# Reading the interface between a nanobody and a DUF370 protein

An isoleucine on one strand of the target meets two of the starting nanobody's loops, offering both a nonpolar side chain and a backbone for hydrogen bonding. The target is a DUF370 domain-containing protein from a Clostridiaceae bacterium. Every structure and outcome here is computed, with no binding measured.

Target sequence: MDNTIFIRIGDSSVISLQRLIAIVDANSAPIRRMIQEARDRGTLIDTTYGKKTEAVLIMDSDHIILSSRDINQLNKTIDEAIKNKEEE

Starting nanobody: QVQLQESGGGLVQAGGSLRLSCTTSGFLSSLPLSSWFRQAPGEEREFVGAISRNGGFTDYADSVKGRFTISRDNAKNTFYLQMNSLKTEDTAVYYCAKGYILITGGRIRGARYWGQGTQVTVSS

Predicted starting complex, target first:
């Protein structure tokens, strides 16, 4: 049964919650190598629009997504999306 | 509402085996990552291992590699922790978890959705 929950993470960027594996806090962990490796493989999606990267989202497709929203902001957005889906 | 339920905990002798199960329901069953954590008395919760729904991602803590195996049965909305060659230091409350994991300081710190926990006691 299709229970896909879409999460808006930027103006033009939407991800499926069912594809999200991990959120990494970019401020407390070295992410430079991870970003470069994803860039080299063509699996980097940058949604920061030049702003500071606050979090990195790891997807089950091996893509990583750079976010200018931090873990707390992302968790809040995800929680709201889940709540809205349940109210349908 | 509780949508994660562990079972299979108990008392076992060192060197023995035990299999834990975690049954999920609702939207949690559709989330890609299924994981196990454990917490010994007076200790912080510790990551044990995780498996993705499609099987393409697996990871284990170094302390359990080669002894513990996570598996899943997506048709039953259930995932498992097979624990072999148990040691007294494996004694802990084991928690199943669903949803994305959070990584801070280069370490896995937790997951979004949790079961109530099941006790595993390994006697010498």
């Amino acid at each position: 049964m299709d229970n896909t929950i879409f999460i808006r993470i930027g103006d033009s960027s939407v991800i499926s919650l069912q594809r999200l594996i991990a959120i990494v806090d970019a401020n407390s962990a070295p992410i430079r190598r991870m970003i470069q490796e994803a860039r080299d493989r063509g699996t980097l999606i940058d949604t920061t629009y030049g702003k500071k990267t606050e979090a990195v989202l790891i997807m089950d497709s091996d893509h990583i997504i750079l976010s200018s929203r931090d873990i707390n902001q992302l968790n809040k957005t995800i929680d709201e999306a889940i709540k809205n889906k349940e109210e349908e | 509402q509780v949508q994660l339920q562990e079972s299979g905990g108990g008392l076992v002798q060192a060197g023995g085996s035990l299999r834990l199960s975690c049954t999920t329901s609702g939207f949690l069953s559709s989330l890609p990552l299924s994981s196990w954590f454990r917490q010994a008395p007076g200790e912080e919760r510790e990551f044990v291992g995780a498996i993705s729904r499609n099987g393409g991602f697996t990871d284990y803590a170094d302390s359990v590699k080669g002894r513990f195996t996570i598996s899943r049965d997506n048709a039953k909305n259930t995932f498992y922790l097979q624990m072999n060659s148990l040691k007294t230091e494996d004694t802990a409350v084991y928690y199943c978890a669903k949803g994305y994991i959070l990584i801070t300081g280069g370490r896995i710190r937790g997951a979004r959705y949790w079961g109530q926990g099941t006790q595993v006691t390994v006697s010498s």

Numbering runs sequentially along each chain, without an antibody scheme. In the binder's CDR3 loop, Ile101 and Ile103 pair backbones with the target strand from Ile21 to Asp25, while Tyr100 lies in a hydrophobic patch alongside. CDR1 meets target Leu17, Gln18, Arg19, Ile21 and Ile82. Each candidate is compared with its parent, the best design so far.

## T104R

After T104R, how well is this nanobody predicted to bind?

Result: Probably less well, so the parent stays. Thr104 in CDR3 rests against target Asp25. Arginine keeps that contact, reaches target Ile71 and hydrogen-bonds to Asn72. These added contacts do not explain the decline.

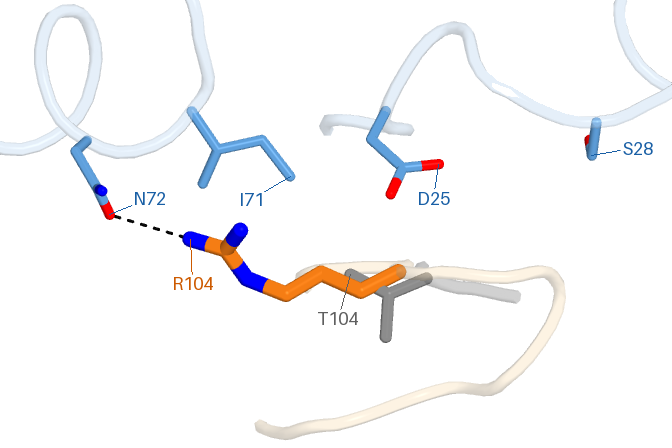
T104R is shown with the old side chain in gray, the new one in orange and target Asp25, Ser28, Ile71 and Asn72 in blue. Dashes in these pictures mark polar contacts in a single prediction; the description keeps to bonds found in a majority of the models.

## Y100F and I101L

What happens to binding when the nanobody carries Y100F and I101L?

Result: Predicted binding stays about level, and the parent is kept. Binder Phe100 preserves tyrosine's hydrophobic contacts but, lacking the hydroxyl, loses the hydrogen bond to target Asn75. Binder Leu101 maintains the backbone pairing without isoleucine's contact with target Ala22. Elsewhere, binder Phe27 picks up target Ile5.

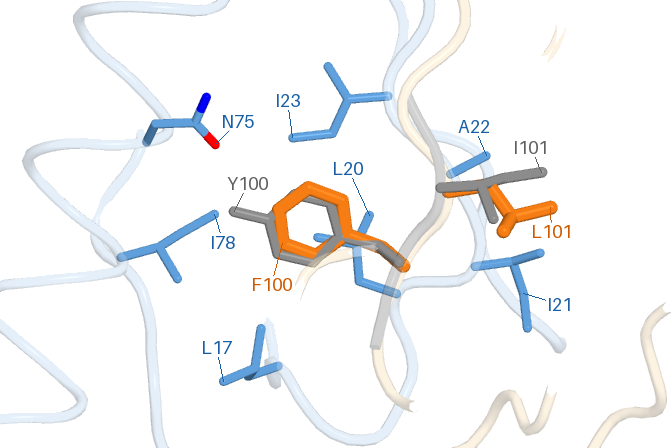
Y100F and I101L appear with target Leu17, Leu20 through Ile23, Asn75 and Ile78.

## I101L

True or false: I101L alone would cost the nanobody some binding.

Result: False; it gains predicted binding and becomes the parent. Like isoleucine, leucine bonds to the backbone of target Ile21 and Ile23 and touches Ala22, so the contacts leave the gain unexplained. Comparison with the previous candidate suggests that Y100F offset this benefit there.

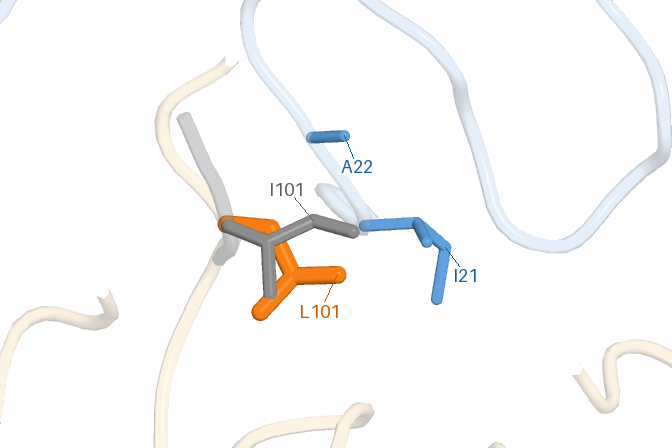
I101L is drawn beside target Ile21 and Ala22.

## G105F

Would you expect G105F to help the nanobody engage the target?

Result: No, it is predicted to hinder engagement and is dropped. Gly105 in CDR3 hydrogen-bonds through its backbone to target Ser28. Phenylalanine keeps this bond and adds backbone pairing and packing with the same serine. The loop may depend on glycine's conformational freedom, although the contacts reveal no penalty.

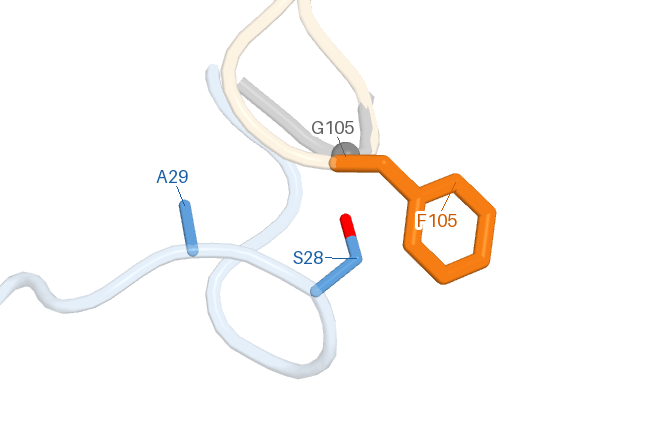
G105F is shown near target Ser28 and Ala29.

## L33Y

Suppose L33Y were present. Would the nanobody become a poorer binder?

Result: Yes, a poorer one in the prediction, so Leu33 stays. Either side chain at this CDR1 position leans on target Ile21. With tyrosine, however, binder Pro32 loses target Arg19 and binder Tyr100 loses target Ile21, suggesting that the larger ring displaces its neighbours.

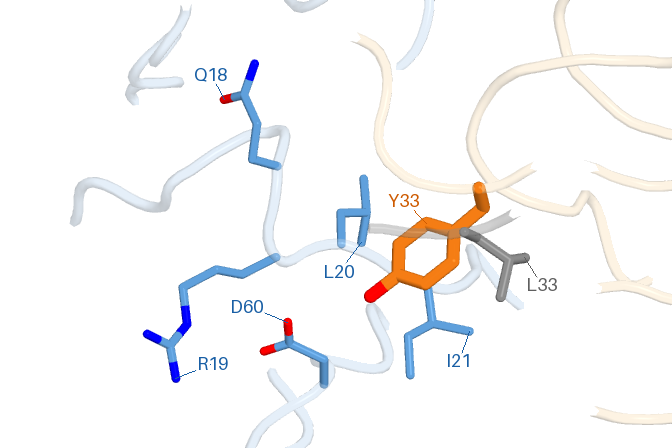
L33Y appears with target Gln18 through Ile21 and Asp60.

## Y100I

What verdict would you give Y100I for binding the target?

Result: Strongly unfavourable; predicted binding falls sharply, and the parent stands. Binder Tyr100 touches target Leu17, Leu20, Ile21, Ile23 and Ile78 and hydrogen-bonds to Asn75. With isoleucine, the binder cannot be placed reliably. A shorter, branched side chain probably cannot span the surface that the ring covers.

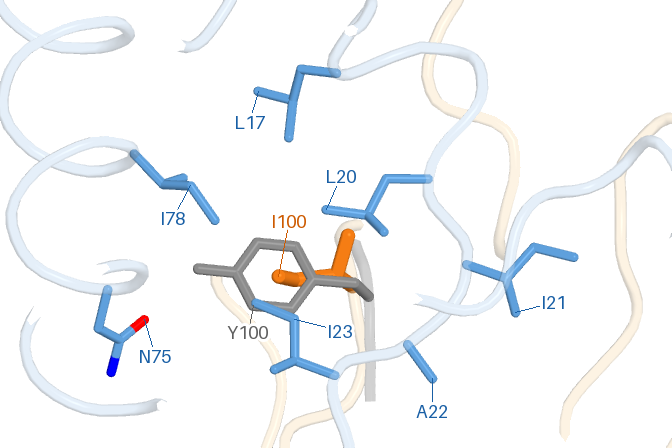
Y100I is drawn among target Leu17, Leu20 through Ile23, Asn75 and Ile78.

## P32A

After P32A, how well is this nanobody predicted to bind?

Result: Probably better, and the replacement joins I101L in the parent. Pro32 in CDR1 contacts target Gln18, Arg19 and Ile21. Alanine instead forms a backbone-to-backbone hydrogen bond with Gln18 and sits against Arg19 and Asp60. Proline has no backbone NH to donate, so restoring that group plausibly allows the new bond.

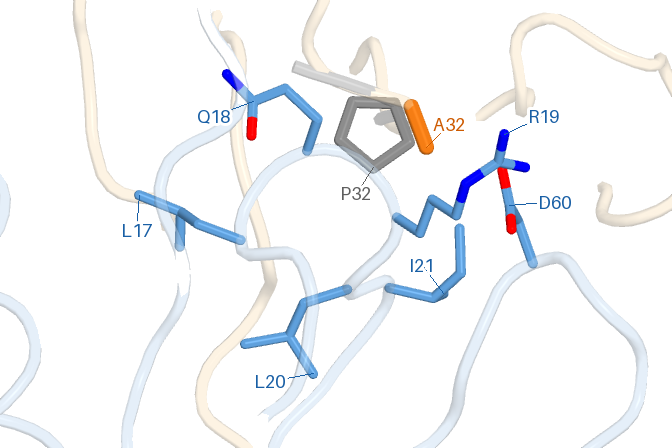
P32A is shown with target Leu17 through Ile21 and Asp60.

## L101A

What happens to binding when the nanobody carries L101A?

Result: Predicted binding deteriorates greatly, so Leu101 remains. Both residues pair with the backbone of target Ile21 and Ile23, and binder Ile103 even gains contact with target Ala22. The contacts do not account for the loss; leucine's bulk may help hold CDR3 in shape.

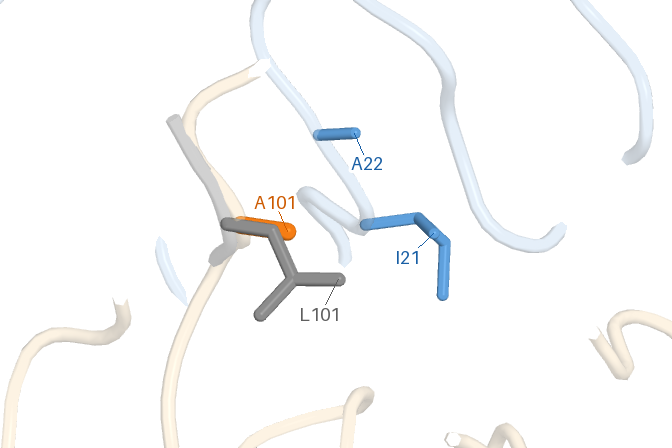
L101A appears next to target Ile21 and Ala22.

## L31Q and F57L

True or false: L31Q with F57L would cost the nanobody some binding.

Result: True, predicted binding declines, and neither is kept. In CDR1, Gln31 touches target Gln18 as leucine does. In CDR2, Leu57 only grazes target Ile21, where phenylalanine makes steady contact, and binder Asn54 loses its hydrogen bond to the backbone of target Asp60. A loosened CDR2 is a plausible cause, but neither replacement is tested alone.

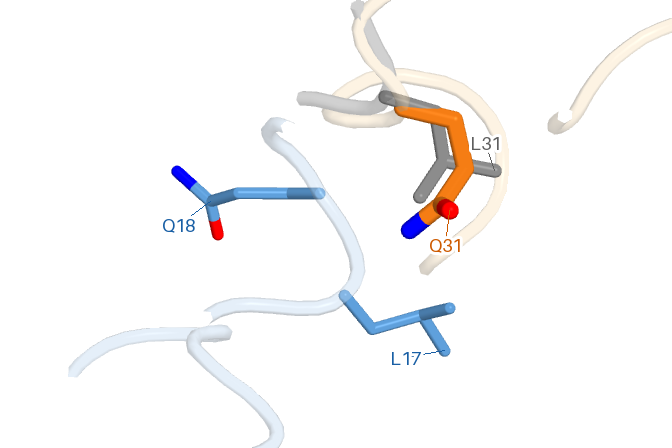
L31Q is drawn beside target Leu17 and Gln18.

## L33Y alongside Ala32

Would you expect L33Y to help engagement now that the parent carries Ala32?

Result: No, it is predicted to hinder engagement severely and is again discarded. Tyrosine retains leucine's contact with target Ile21, and binder Phe27 gains target Ile82. However, binder Leu31 parts from target Gln18, and binder Ala32 and Asn54 both lose target Asp60. On both parents, the extra bulk seems to disturb the surrounding interface.

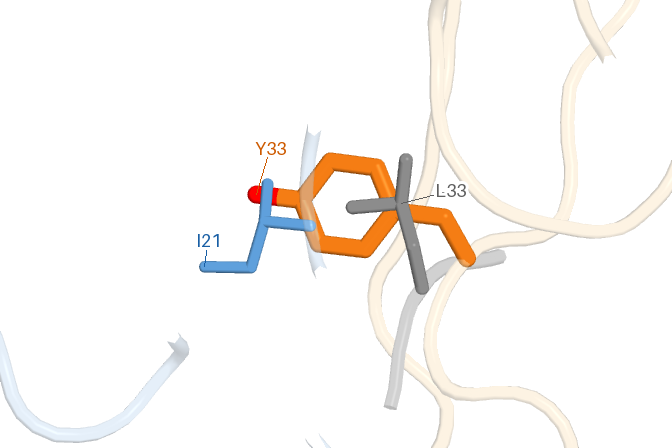
L33Y is shown with target Ile21.

## G56R and Y100F

Suppose G56R and Y100F were present. Would the nanobody become a poorer binder?

Result: No, it is predicted to be a better one, and both enter the parent. Gly56 in CDR2 has no stable target contact, whereas arginine forms a salt bridge with target Asp62. Binder Phe100 keeps the hydrophobic patch and gives up the bond to target Asn75. The charge pair is a likely source of the gain, especially as Y100F showed no benefit earlier, but no candidate isolates G56R.

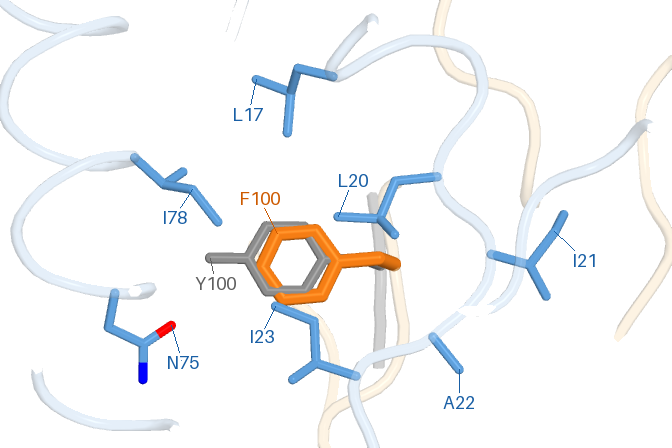
Y100F appears among target Leu17, Leu20 through Ile23, Asn75 and Ile78.

## F100I

What verdict would you give F100I for binding the target?

Result: Very unfavourable; computed binding drops steeply, and Phe100 stays. Its ring lies against target Leu17, Leu20, Ile21, Ile23 and Ile78, while the isoleucine candidate yields no trustworthy arrangement of the complex. No hydroxyl is removed this time, which points to the ring's size and shape as what matters.

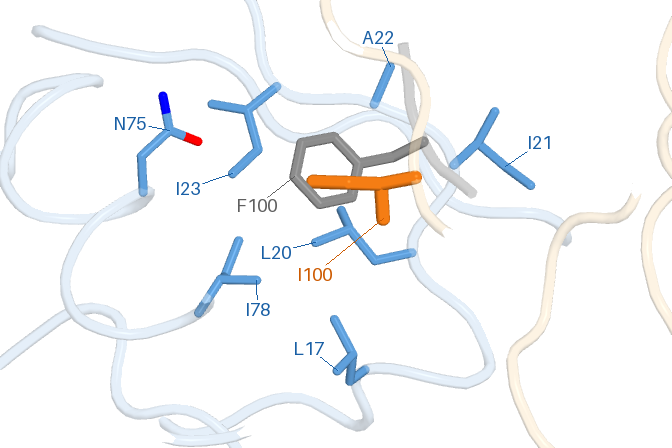
F100I is drawn with target Leu17, Leu20 through Ile23, Asn75 and Ile78.

## S30H and F100V

After S30H and F100V, how well is this nanobody predicted to bind?

Result: Probably far less well, so the parent is unchanged. His30 in CDR1 makes fuller contact with target Gln18 than serine does. Binder Val100 touches target Leu20, Ala22 and Ile23 but loses Leu17, Ile21 and Ile78. Binder Leu31 and Leu102 gain target Leu17 and Ile23, respectively. Losing the ring is the likelier cause, given the isoleucine results, though S30H could contribute.

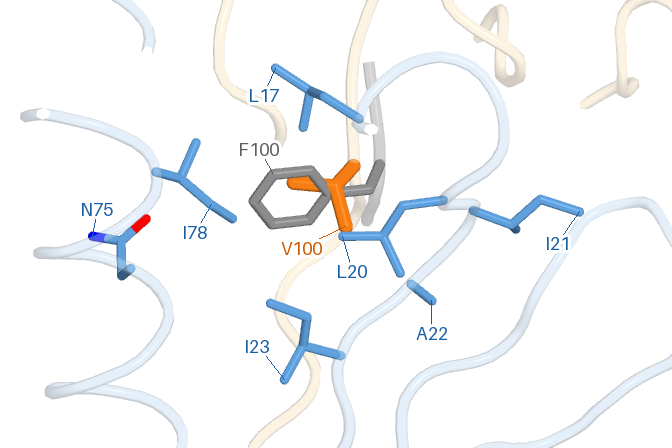
F100V is shown amid target Leu17, Leu20 through Ile23, Asn75 and Ile78.

## L102I

What happens to binding when the nanobody carries L102I?

Result: Binding is expected to stay level, and the parent keeps Leu102. This CDR3 leucine contacts target Ile71, and isoleucine reaches Ile23 as well. The position seems to accept either of these similarly sized nonpolar side chains.

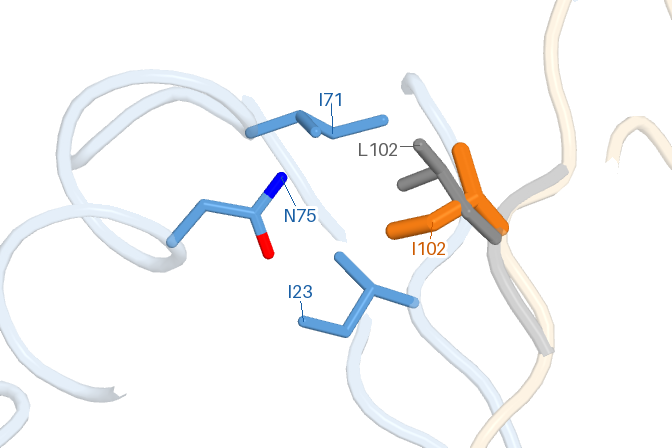
L102I appears with target Ile23, Ile71 and Asn75.

## F27N

True or false: F27N would cost the nanobody some binding.

Result: True, some predicted binding is lost, so Phe27 remains. In the parent, this CDR1 ring rests on target Ile5 and Gln18. Asparagine leaves both and touches target Asn3 instead. A small polar side chain probably buries less nonpolar surface here.

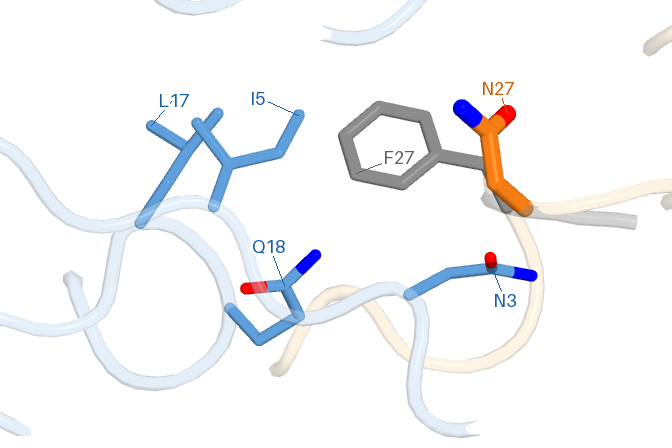
F27N is drawn near target Asn3, Ile5, Leu17 and Gln18.

## I103R

Would you expect I103R to help the nanobody engage the target?

Result: No, modelled engagement weakens, and Ile103 stays. Arginine preserves the backbone bonds to target Ile23 and Asp25 and the contact with Val24, but neighbouring binder Leu102 shifts from target Ile71 to Ile23. Isoleucine favours strand geometry and may suit this nonpolar setting better than a flexible, charged residue.

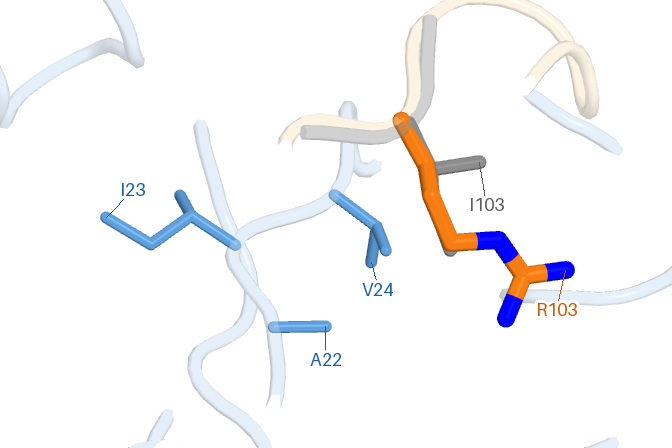
I103R is shown along target Ala22, Ile23 and Val24.

## S30D and I108V

Suppose S30D and I108V were present. Would the nanobody become a poorer binder?

Result: No, it is predicted to be about as good, and the parent is retained. Serine and aspartate at CDR1 position 30 both merely brush target Gln18, and neither residue at CDR3 position 108 has a lasting target contact. Such peripheral locations fit the flat outcome.

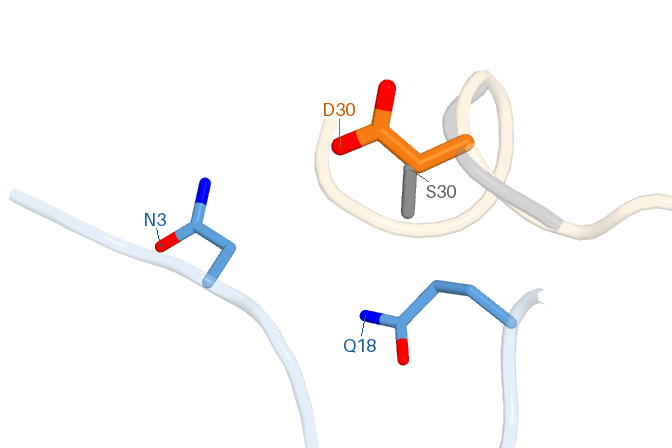
S30D appears beside target Asn3 and Gln18.

## The final design and what the target wants

The best design carries P32A, G56R, Y100F and I101L. It is predicted to bind far better than the starting nanobody, with a confidently modelled interface.

Final sequence: QVQLQESGGGLVQAGGSLRLSCTTSGFLSSLALSSWFRQAPGEEREFVGAISRNGRFTDYADSVKGRFTISRDNAKNTFYLQMNSLKTEDTAVYYCAKGFLLITGGRIRGARYWGQGTQVTVSS

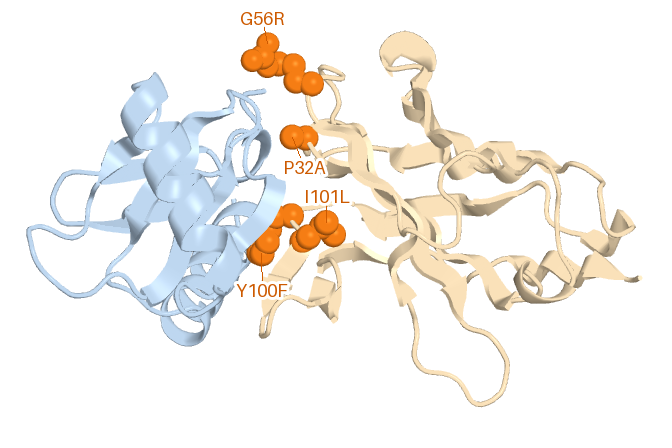
The whole complex shows the target in pale blue and the binder in pale orange, with the side chains of P32A, G56R, Y100F and I101L as orange spheres.

The predictions favour an aromatic ring at binder position 100, covering target Leu17, Leu20, Ile21, Ile23 and Ile78. Beside it, CDR3 pairs with the target strand, faring best with leucine at 101 and isoleucine at 103 among the residues tried. Position 102 accepts either of those two.

Around this core, they favour binder Ala32 for its backbone bond to target Gln18, Phe27 against target Ile5, and Leu33 against target Ile21. Binder Phe57, also on Ile21, and Arg56, facing target Asp62, have support only from paired replacements. Binder Arg112 forms a salt bridge with target Asp79 but is never varied.

The predictions argue most strongly against isoleucine or valine at binder position 100, alanine at 101 and tyrosine at 33. They also disfavour asparagine at 27, arginine at 103 or 104, and phenylalanine at 105, even where the new side chain adds contacts.